Q: What surface of the target does this minibinder cover? The target is a putative pre-16S rRNA nuclease from Alphaproteobacteria, and the binder has 80 residues.

Target sequence: MENPVDLETLKSLHQRGKRLFGIDPGTKTIGIAVCDGGLSIATPYHTIRRTKYTADVIELARMVEIENVYGLVVGLPLNMDGSEGPRAQSSRAFIRNLRGKLDLPLALQDERLSTVTAHEAMSEAGVRYKKRMENIDAAAAAVILQTALDRMARL

Starting binder: NDPEEEFERLERKAEGSGNPLKEFVVDLYKRLRRKLKGMSKKERRESLREFFRRFKKVFDDEDVKELLDEMQKIIEREIQ

Predicted structure:
């Protein structure tokens, strides 16, 4: 079975107690959220400050092991008209770079409107502190993951 | 004291603060509150403590931490 998979497939692979990460892949940072082992509640987890894709993936893989993660939900920040812009292309590149290094089931989550708008608004309003920006990335990842969890609960 | 009224007051305060992190925290907390209603008392308490622990670890902004403490107090009274 090849990535990305749909949410139905990602849900069907779940074993009790195993978790998902939500991923908001940016150019300078990767926002990460985690859920509970019952796939109910997403919370912000960590923000990786990106250096090289290989180093970034190694750091992610360590956290996957620590948190008993079986799969990933990766944000796909489409333009409002449904086309792919630079951030969406970056998300797809991120997924390609995972191959052979972290081979977990992975689903895409469409980020239009709520996630993009919130992320942009927070960046513009709260640019004052680098720490605040890192918190925003992890918070955005939590929204991405929670949206996917809510959708999976309805399946 | 009415937990729903206390939460609504915190929500309005967060919206009026101009701090988008506070507004975002309130939204995630509303999602948590809905999920907790289907759990046993013990499970709710454990999930709540874990949620606030992780959130405080990620959000070390003093204003956000204060909001989280106020929200945690309301929920812990609600599930007593």
């Amino acid at each position: 079975m090849e990535n990305p998979v749909d949410l139905e497939t990602l849900k069907s692979l779940h074993q009790r107690g195993k978790r998902l990460f939500g991923i908001d892949p940016g150019t300078k940072t990767i926002g990460i959220a985690v859920c509970d082992g019952g796939l109910s509640i997403a919370t912000p987890y960590h923000t990786i400050r990106r250096t090289k894709y290989t180093a970034d993936v190694i750091e992610l893989a360590r956290m996957v092991e620590i948190e008993n993660v079986y799969g990933l939900v990766v944000g796909l920040p489409l333009n409002m008209d449904g086309s792919e812009g630079p951030r969406a292309q970056s998300s797809r590149a991120f997924i390609r770079n995972l191959r052979g290094k972290l081979d977990l089931p992975l689903a895409l989550q469409d980020e239009r409107l709520s996630t993009v708008t919130a992320h942009e608004a927070m960046s513009e309003a709260g640019v004052r502190y680098k720490k605040r920006m890192e918190n925003i990335d992890a918070a955005a990842a939590a929204v991405i993951l929670q949206t996917a969890l809510d959708r999976m609960a309805r399946l | 004291n009415d937990p729903e009224e206390e939460f609504e007051r915190l929500e309005r305060k967060a919206e009026g603060s101009g701090n988008p992190l506070k507004e975002f925290v309130v939204d995630l907390y509303k999602r948590l509150r809905r999920k907790l209603k289907g759990m046993s008392k013990k499970e709710r308490r454990e999930s709540l403590r874990e949620f606030f622990r992780r959130f405080k670890k990620v959000f070390d902004d003093e204003d956000v931490k204060e909001l989280l403490d106020e929200m945690q107090k309301i929920i812990e009274r609600e599930i007593q």

A: The site takes in target strand residues such as T43, P44 and Y45, helical residues including M122, A139 and Q146, and loops around I41 and E134. The structures and binding effects described here are plausible, but they are computed predictions, not measurements.

Q: What happens in round 1, with D to K at position 60?

A: The starting binder cannot be placed reliably on the target, so this loop aspartate has no assignable partner. The substitution is predicted to be neutral. Placement stays uncertain with lysine, and the starting sequence remains the working design.

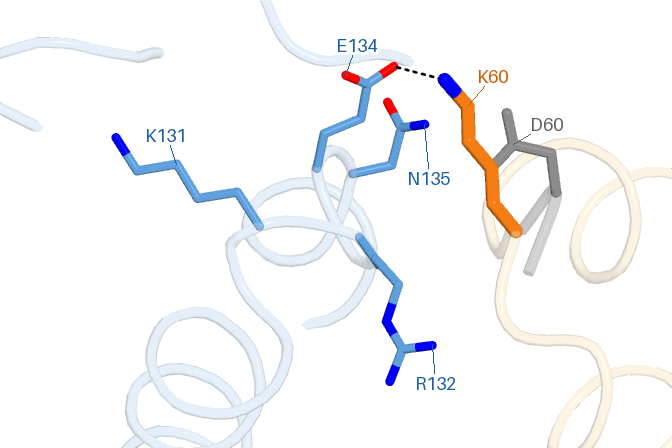
D to K at binder position 60, with the old side chain gray, the new one orange, and target K131, R132, E134 and N135 blue. In every panel, a dashed line is a polar contact in that particular model; only those that persist from model to model count as bonds in the text.

Q: Round 2 pairs L to M at position 28 with R to Q at position 44. What follows?

A: These sit in the binder's second and third helices, with no dependable contacts yet. Predicted binding is improved, and both enter the working design. The binder now has a defined placement, with M28 against target Q146 and Q44 lacking a lasting partner. Flexible methionine may fit the surface better, but neither substitution is tested alone.

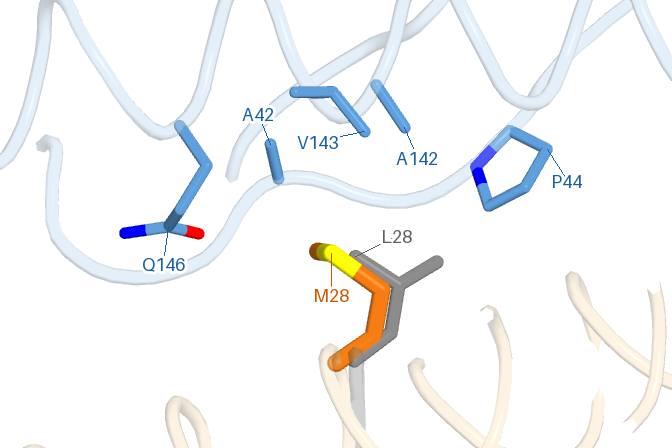
L to M at position 28, with target A42, P44, A142, V143 and Q146.

Q: And round 3, P to I at position 20?

A: P20, in the binder's second helix, rests against target A121, M122 and A125. Predicted binding is unchanged, so proline stays. Isoleucine still reaches A121 and M122, suggesting that either nonpolar side chain can cover this patch.

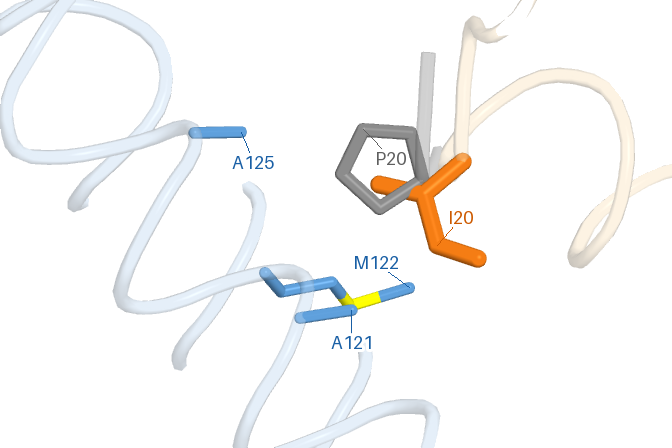
P to I at position 20, with target A121, M122 and A125.

Q: Round 4 brings R to E at position 54 and F to I at position 55. Where do they sit?

A: Both are in the binder's third helix. R54 lies along target V34, T43 and Y45 and forms a salt bridge with target E67, despite the target's positive R19 nearby. F55 covers target T43 and P44. The pair is predicted to be strongly deleterious and is dropped. The binder loses its defined placement, plausibly because glutamate cannot pair with E67, though removing the ring could contribute.

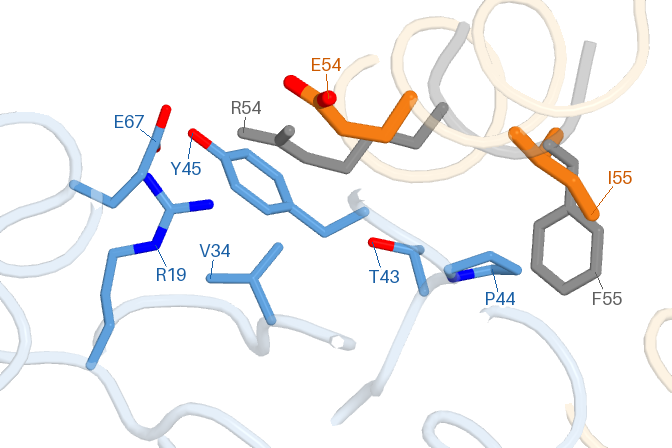
R to E at position 54 and F to I at position 55, with target V34, T43, P44, Y45 and E67.

Q: What about round 5, L to E at position 21 and D to L at position 63?

A: Binder L21, in the second helix, contacts target M122, while D63, in the fourth, has no consistent partner. The pair is expected to reduce affinity and is not kept. E21 lies against target M133 instead, and L63 stays unengaged. A charge among methionines may be costly, though an effect from position 63 cannot be excluded.

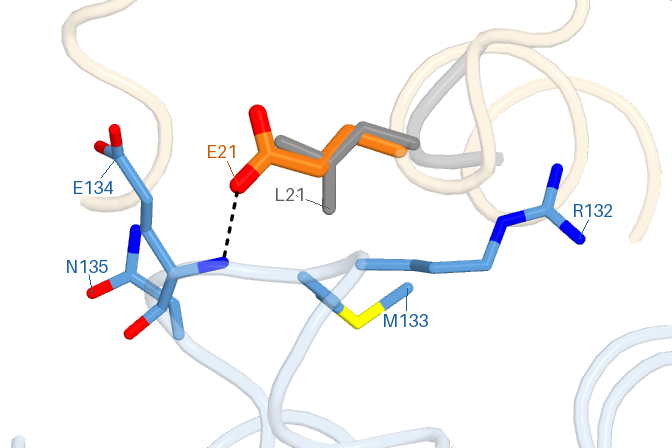
L to E at position 21, with the old binder laid onto the new pose beside target R132, M133, E134 and N135.

Q: Round 6 combines D to K at position 60 with D to A at position 61. How does it fare?

A: In this binder loop, D60 has no stable contact, and D61 forms a salt bridge with target R132. The combination is predicted to be neutral and is set aside. K60 meets target E134, and A61 meets R132. Binder L21 gains target M133, while binder F59 loses target N135, so gains and losses may cancel.

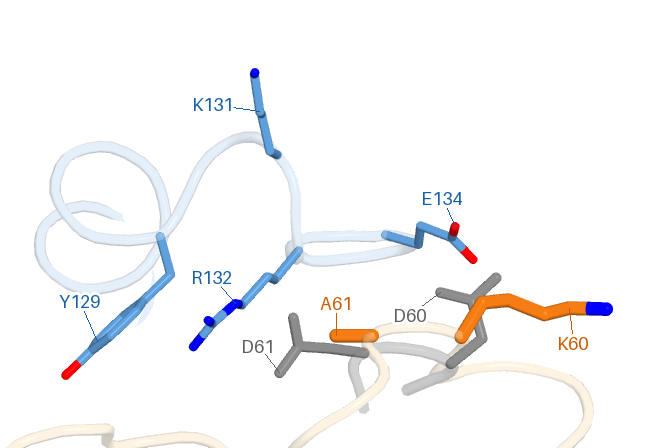
D to K at position 60 and D to A at position 61, with target Y129, K131, R132 and E134.

Q: And D to K at position 60 alone, in round 7?

A: D60 again starts without a regular partner. Predicted binding is unchanged, and aspartate stays. Lysine finds no lasting contact either, which may be why it matters so little here. Elsewhere, binder L21 picks up target M133, and binder R54 loses target Y45.

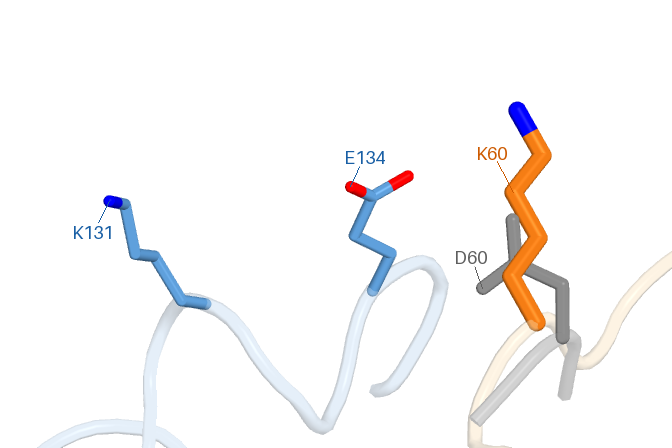
D to K at position 60, with target K131 and E134.

Q: Round 8 is R to T at position 54. What is predicted?

A: Binder R54 spans target V34, T43 and Y45 and pairs with E67. Threonine is expected to reduce affinity sharply and is rejected. No reliable binding arrangement remains. This single substitution isolates the arginine's importance: a short, uncharged side chain probably supplies neither its reach across the strands nor its salt bridge.

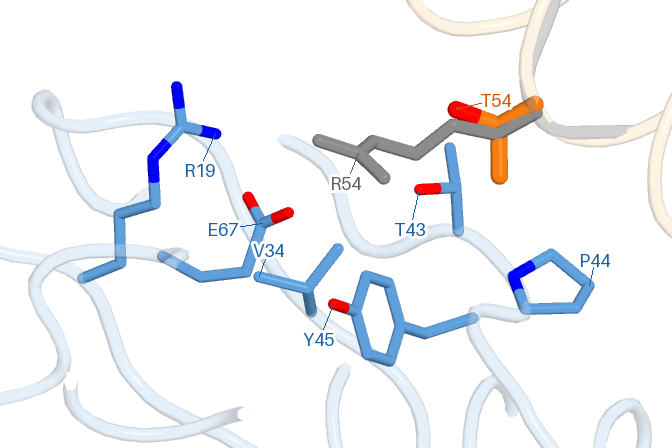
R to T at position 54, with the variant laid onto the earlier design's pose beside target V34, T43, Y45 and E67.

Q: Round 9 has M to L at position 28 and F to V at position 55. What changes?

A: Binder M28 touches target Q146, and F55 touches target T43 and P44. Predicted binding is unchanged, leaving the working design as it is. L28 only grazes target A42 and P44, while V55 keeps T43. The salt bridge to target R132 passes from binder D61 to D60, and binder L21 and D61 meet target K131. Neither methionine nor the ring seems essential here, which points further toward position 54 as the cause in round 4.

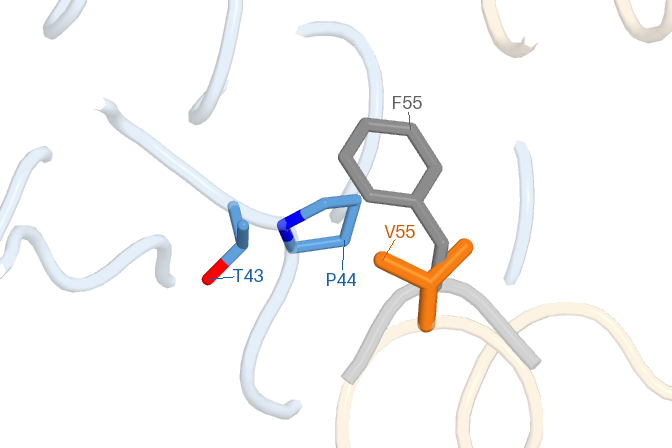
F to V at position 55, with target T43 and P44.

Q: What of round 10, F to H at position 24 and R to E at position 54?

A: F24, in the binder's second helix, sits against target A139 and V143, and R54 joins the target's strands and E67. Predicted binding is greatly reduced, so neither is kept. The binder's placement becomes uncertain. Losing arginine could account for this, leaving the effect of the more polar histidine unknown.

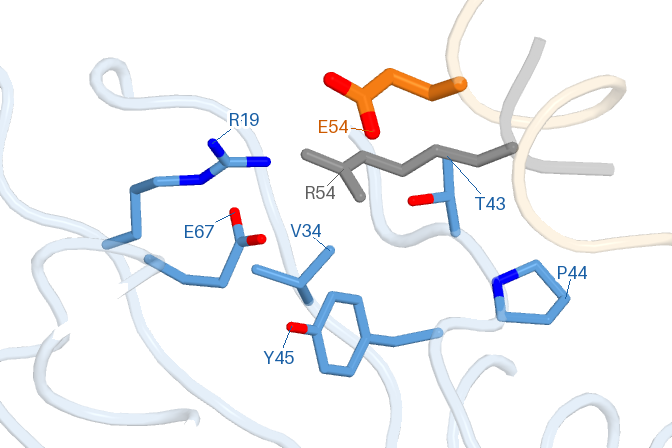
R to E at position 54, with target R19, V34, T43, Y45 and E67.

Q: Round 11 is F to N at position 59. What does that ring touch?

A: From a binder loop, it reaches target P44, N135 and A139. The substitution is predicted to be neutral and is not adopted. Asparagine holds no persistent contact, and binder L21 loses target M122. The contacts do not explain why these losses are tolerated.

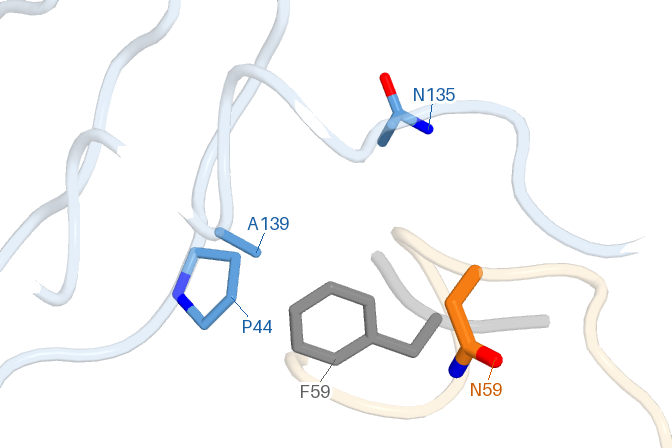
F to N at position 59, with target P44, N135 and A139.

Q: And round 12, N to L at position 19 with L to I at position 21?

A: Binder loop residue N19 brushes target Y129, and L21 contacts target M122. No real change in affinity is expected, and both original residues stay. L19 settles against Y129, and I21 retains M122. Binder K35 gains a salt bridge to target D36, while binder F24 loses target A139. Contact seems to be redistributed without net benefit.

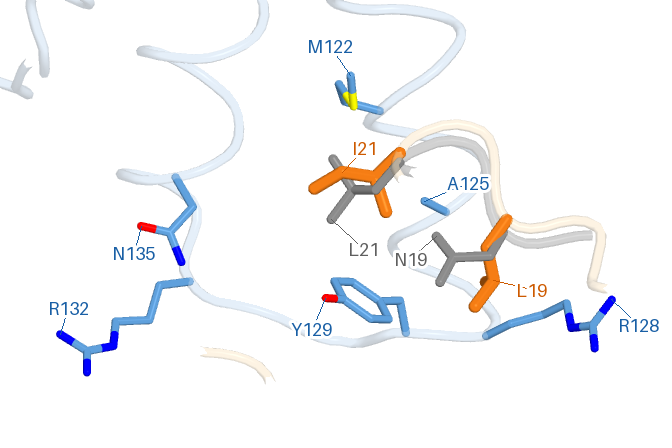
N to L at position 19 and L to I at position 21, with target M122, A125, R128 and Y129.

Q: Round 13 makes L to A at position 32 and D to A at position 61. What results?

A: L32, in the binder's second helix, contacts target I41, and D61 pairs with target R132. Together the substitutions are predicted to be beneficial and join the working design. A32 still meets I41, A61 only skims R132, and binder M28 gains target A142. A smaller residue at 32 may let the helix settle closer, but the credit cannot be divided.

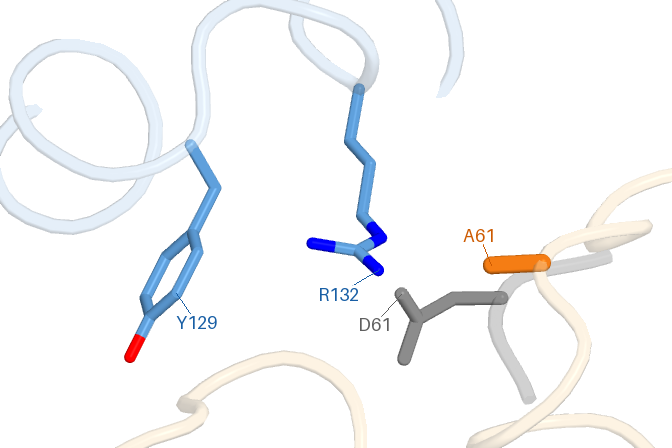
D to A at position 61, with target Y129 and R132.

Q: How about round 14, F to T at position 59 and A to E at position 61?

A: Binder F59 now rests on target P44, with A61 at the fringe of target R132. The pair is predicted to be severely deleterious and is discarded. The binder no longer has a trustworthy placement. Earlier designs tolerate losing the ring or having an acid at 61, so the cause may be threonine itself, the combination or the altered background.

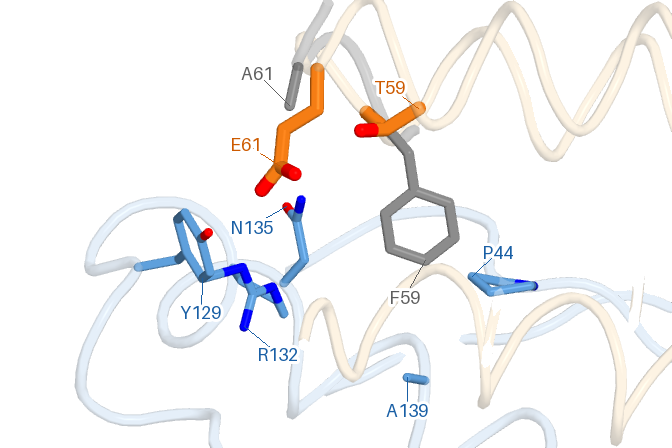
F to T at position 59 and A to E at position 61, with target P44, Y129, R132, N135 and A139.

Q: Round 15 has R to G at position 31 and S to I at position 47. What do they do?

A: R31, in the binder's second helix, leans on target Q146, while S47, in the third, scarcely reaches target I41. The pair is expected to enhance affinity and is carried forward. I47 makes fuller contact with I41, and G31 has no regular partner. Binder K35 trades target S40 for Q146, and binder M28 loses target A142. Hydrophobic contact between the isoleucines is a plausible reason, although removing arginine may also make room for K35.

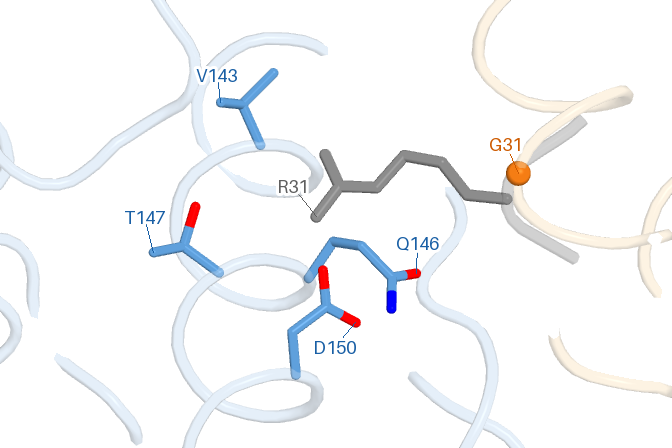
R to G at position 31, with target V143, Q146, T147 and D150.

Q: Round 16 is D to K at position 60. What happens on this working design?

A: Binder D60 now forms a salt bridge with target R132. Predicted binding is improved, and lysine is kept. K60 makes a backbone hydrogen bond with target E134, while binder L21 gains target M133 and binder N19 loses target Y129. Since this substitution is predicted to be neutral in rounds 1, 6 and 7, its benefit probably depends on the intervening changes, which may let the two loops meet differently.

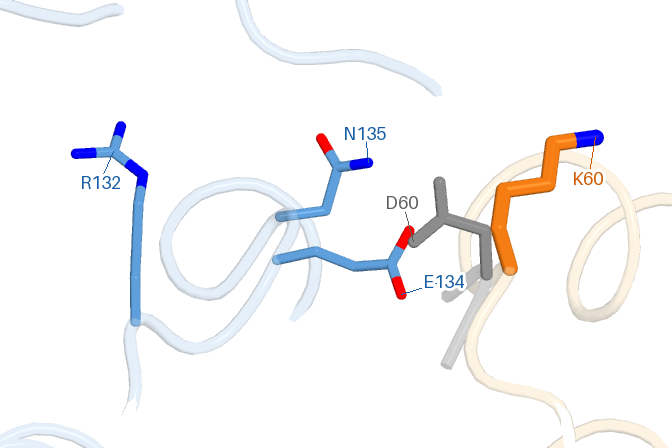
D to K at position 60, with target R132, E134 and N135.

Q: And round 17, R to M at position 54 with F to Q at position 59?

A: Binder R54 still contacts target V34, T43, Y45 and E67, and F59 touches target P44, E134 and N135. Predicted binding is heavily reduced, and the pair is rejected. No dependable placement survives. Methionine offers length without charge, hinting that the salt bridge matters, though the change at 59 may share responsibility.

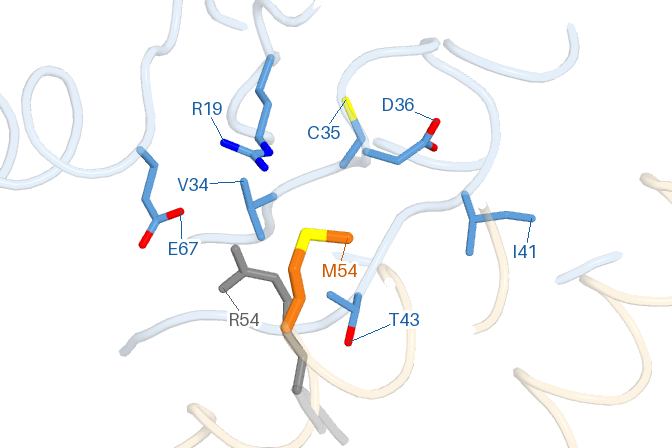
R to M at position 54, with target R19, V34, D36, I41, T43 and E67.

Q: Which design comes out best overall?

A: The working design from round 16, with a confidently modelled interface and predicted binding far better than at the start. It carries M28, G31, A32, Q44, I47, K60 and A61.

Final binder: NDPEEEFERLERKAEGSGNPLKEFVVDMYKGARRKLKGMSKKEQREILREFFRRFKKVFKAEDVKELLDEMQKIIEREIQ

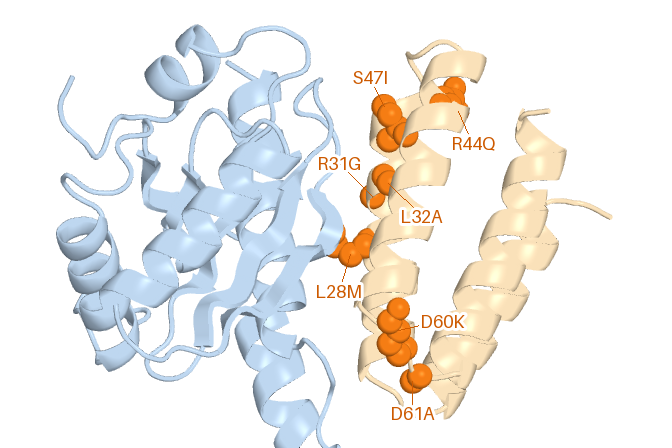
The whole final complex, with the target pale blue, the binder pale orange, and side chains that differ from the start as orange spheres.

Q: What does this target want from a binder?

A: The predictions most clearly favor arginine at binder position 54, long enough to cross target V34, T43 and Y45 and charged to pair with E67. Every variant lacking it is predicted to be strongly deleterious.

Around it they favor nonpolar cover: binder A32, I47 and F51 on target I41, and binder F24, F55, V58 and F59 around target P44, with valine apparently tolerated at 55. Binder positions 20 and 21 suit nonpolar residues near target M122 and M133. Binder K35 and E50 form salt bridges with target D150 and R19, though neither is tested.

The predictions also favor small residues at binder positions 31 and 32, each supported only as part of a pair, and, in that setting, K60 and A61 making backbone hydrogen bonds with target E134. They advise against replacing binder R54 and, less certainly, against an acid at 21 or a polar residue at 59 once its surroundings have changed.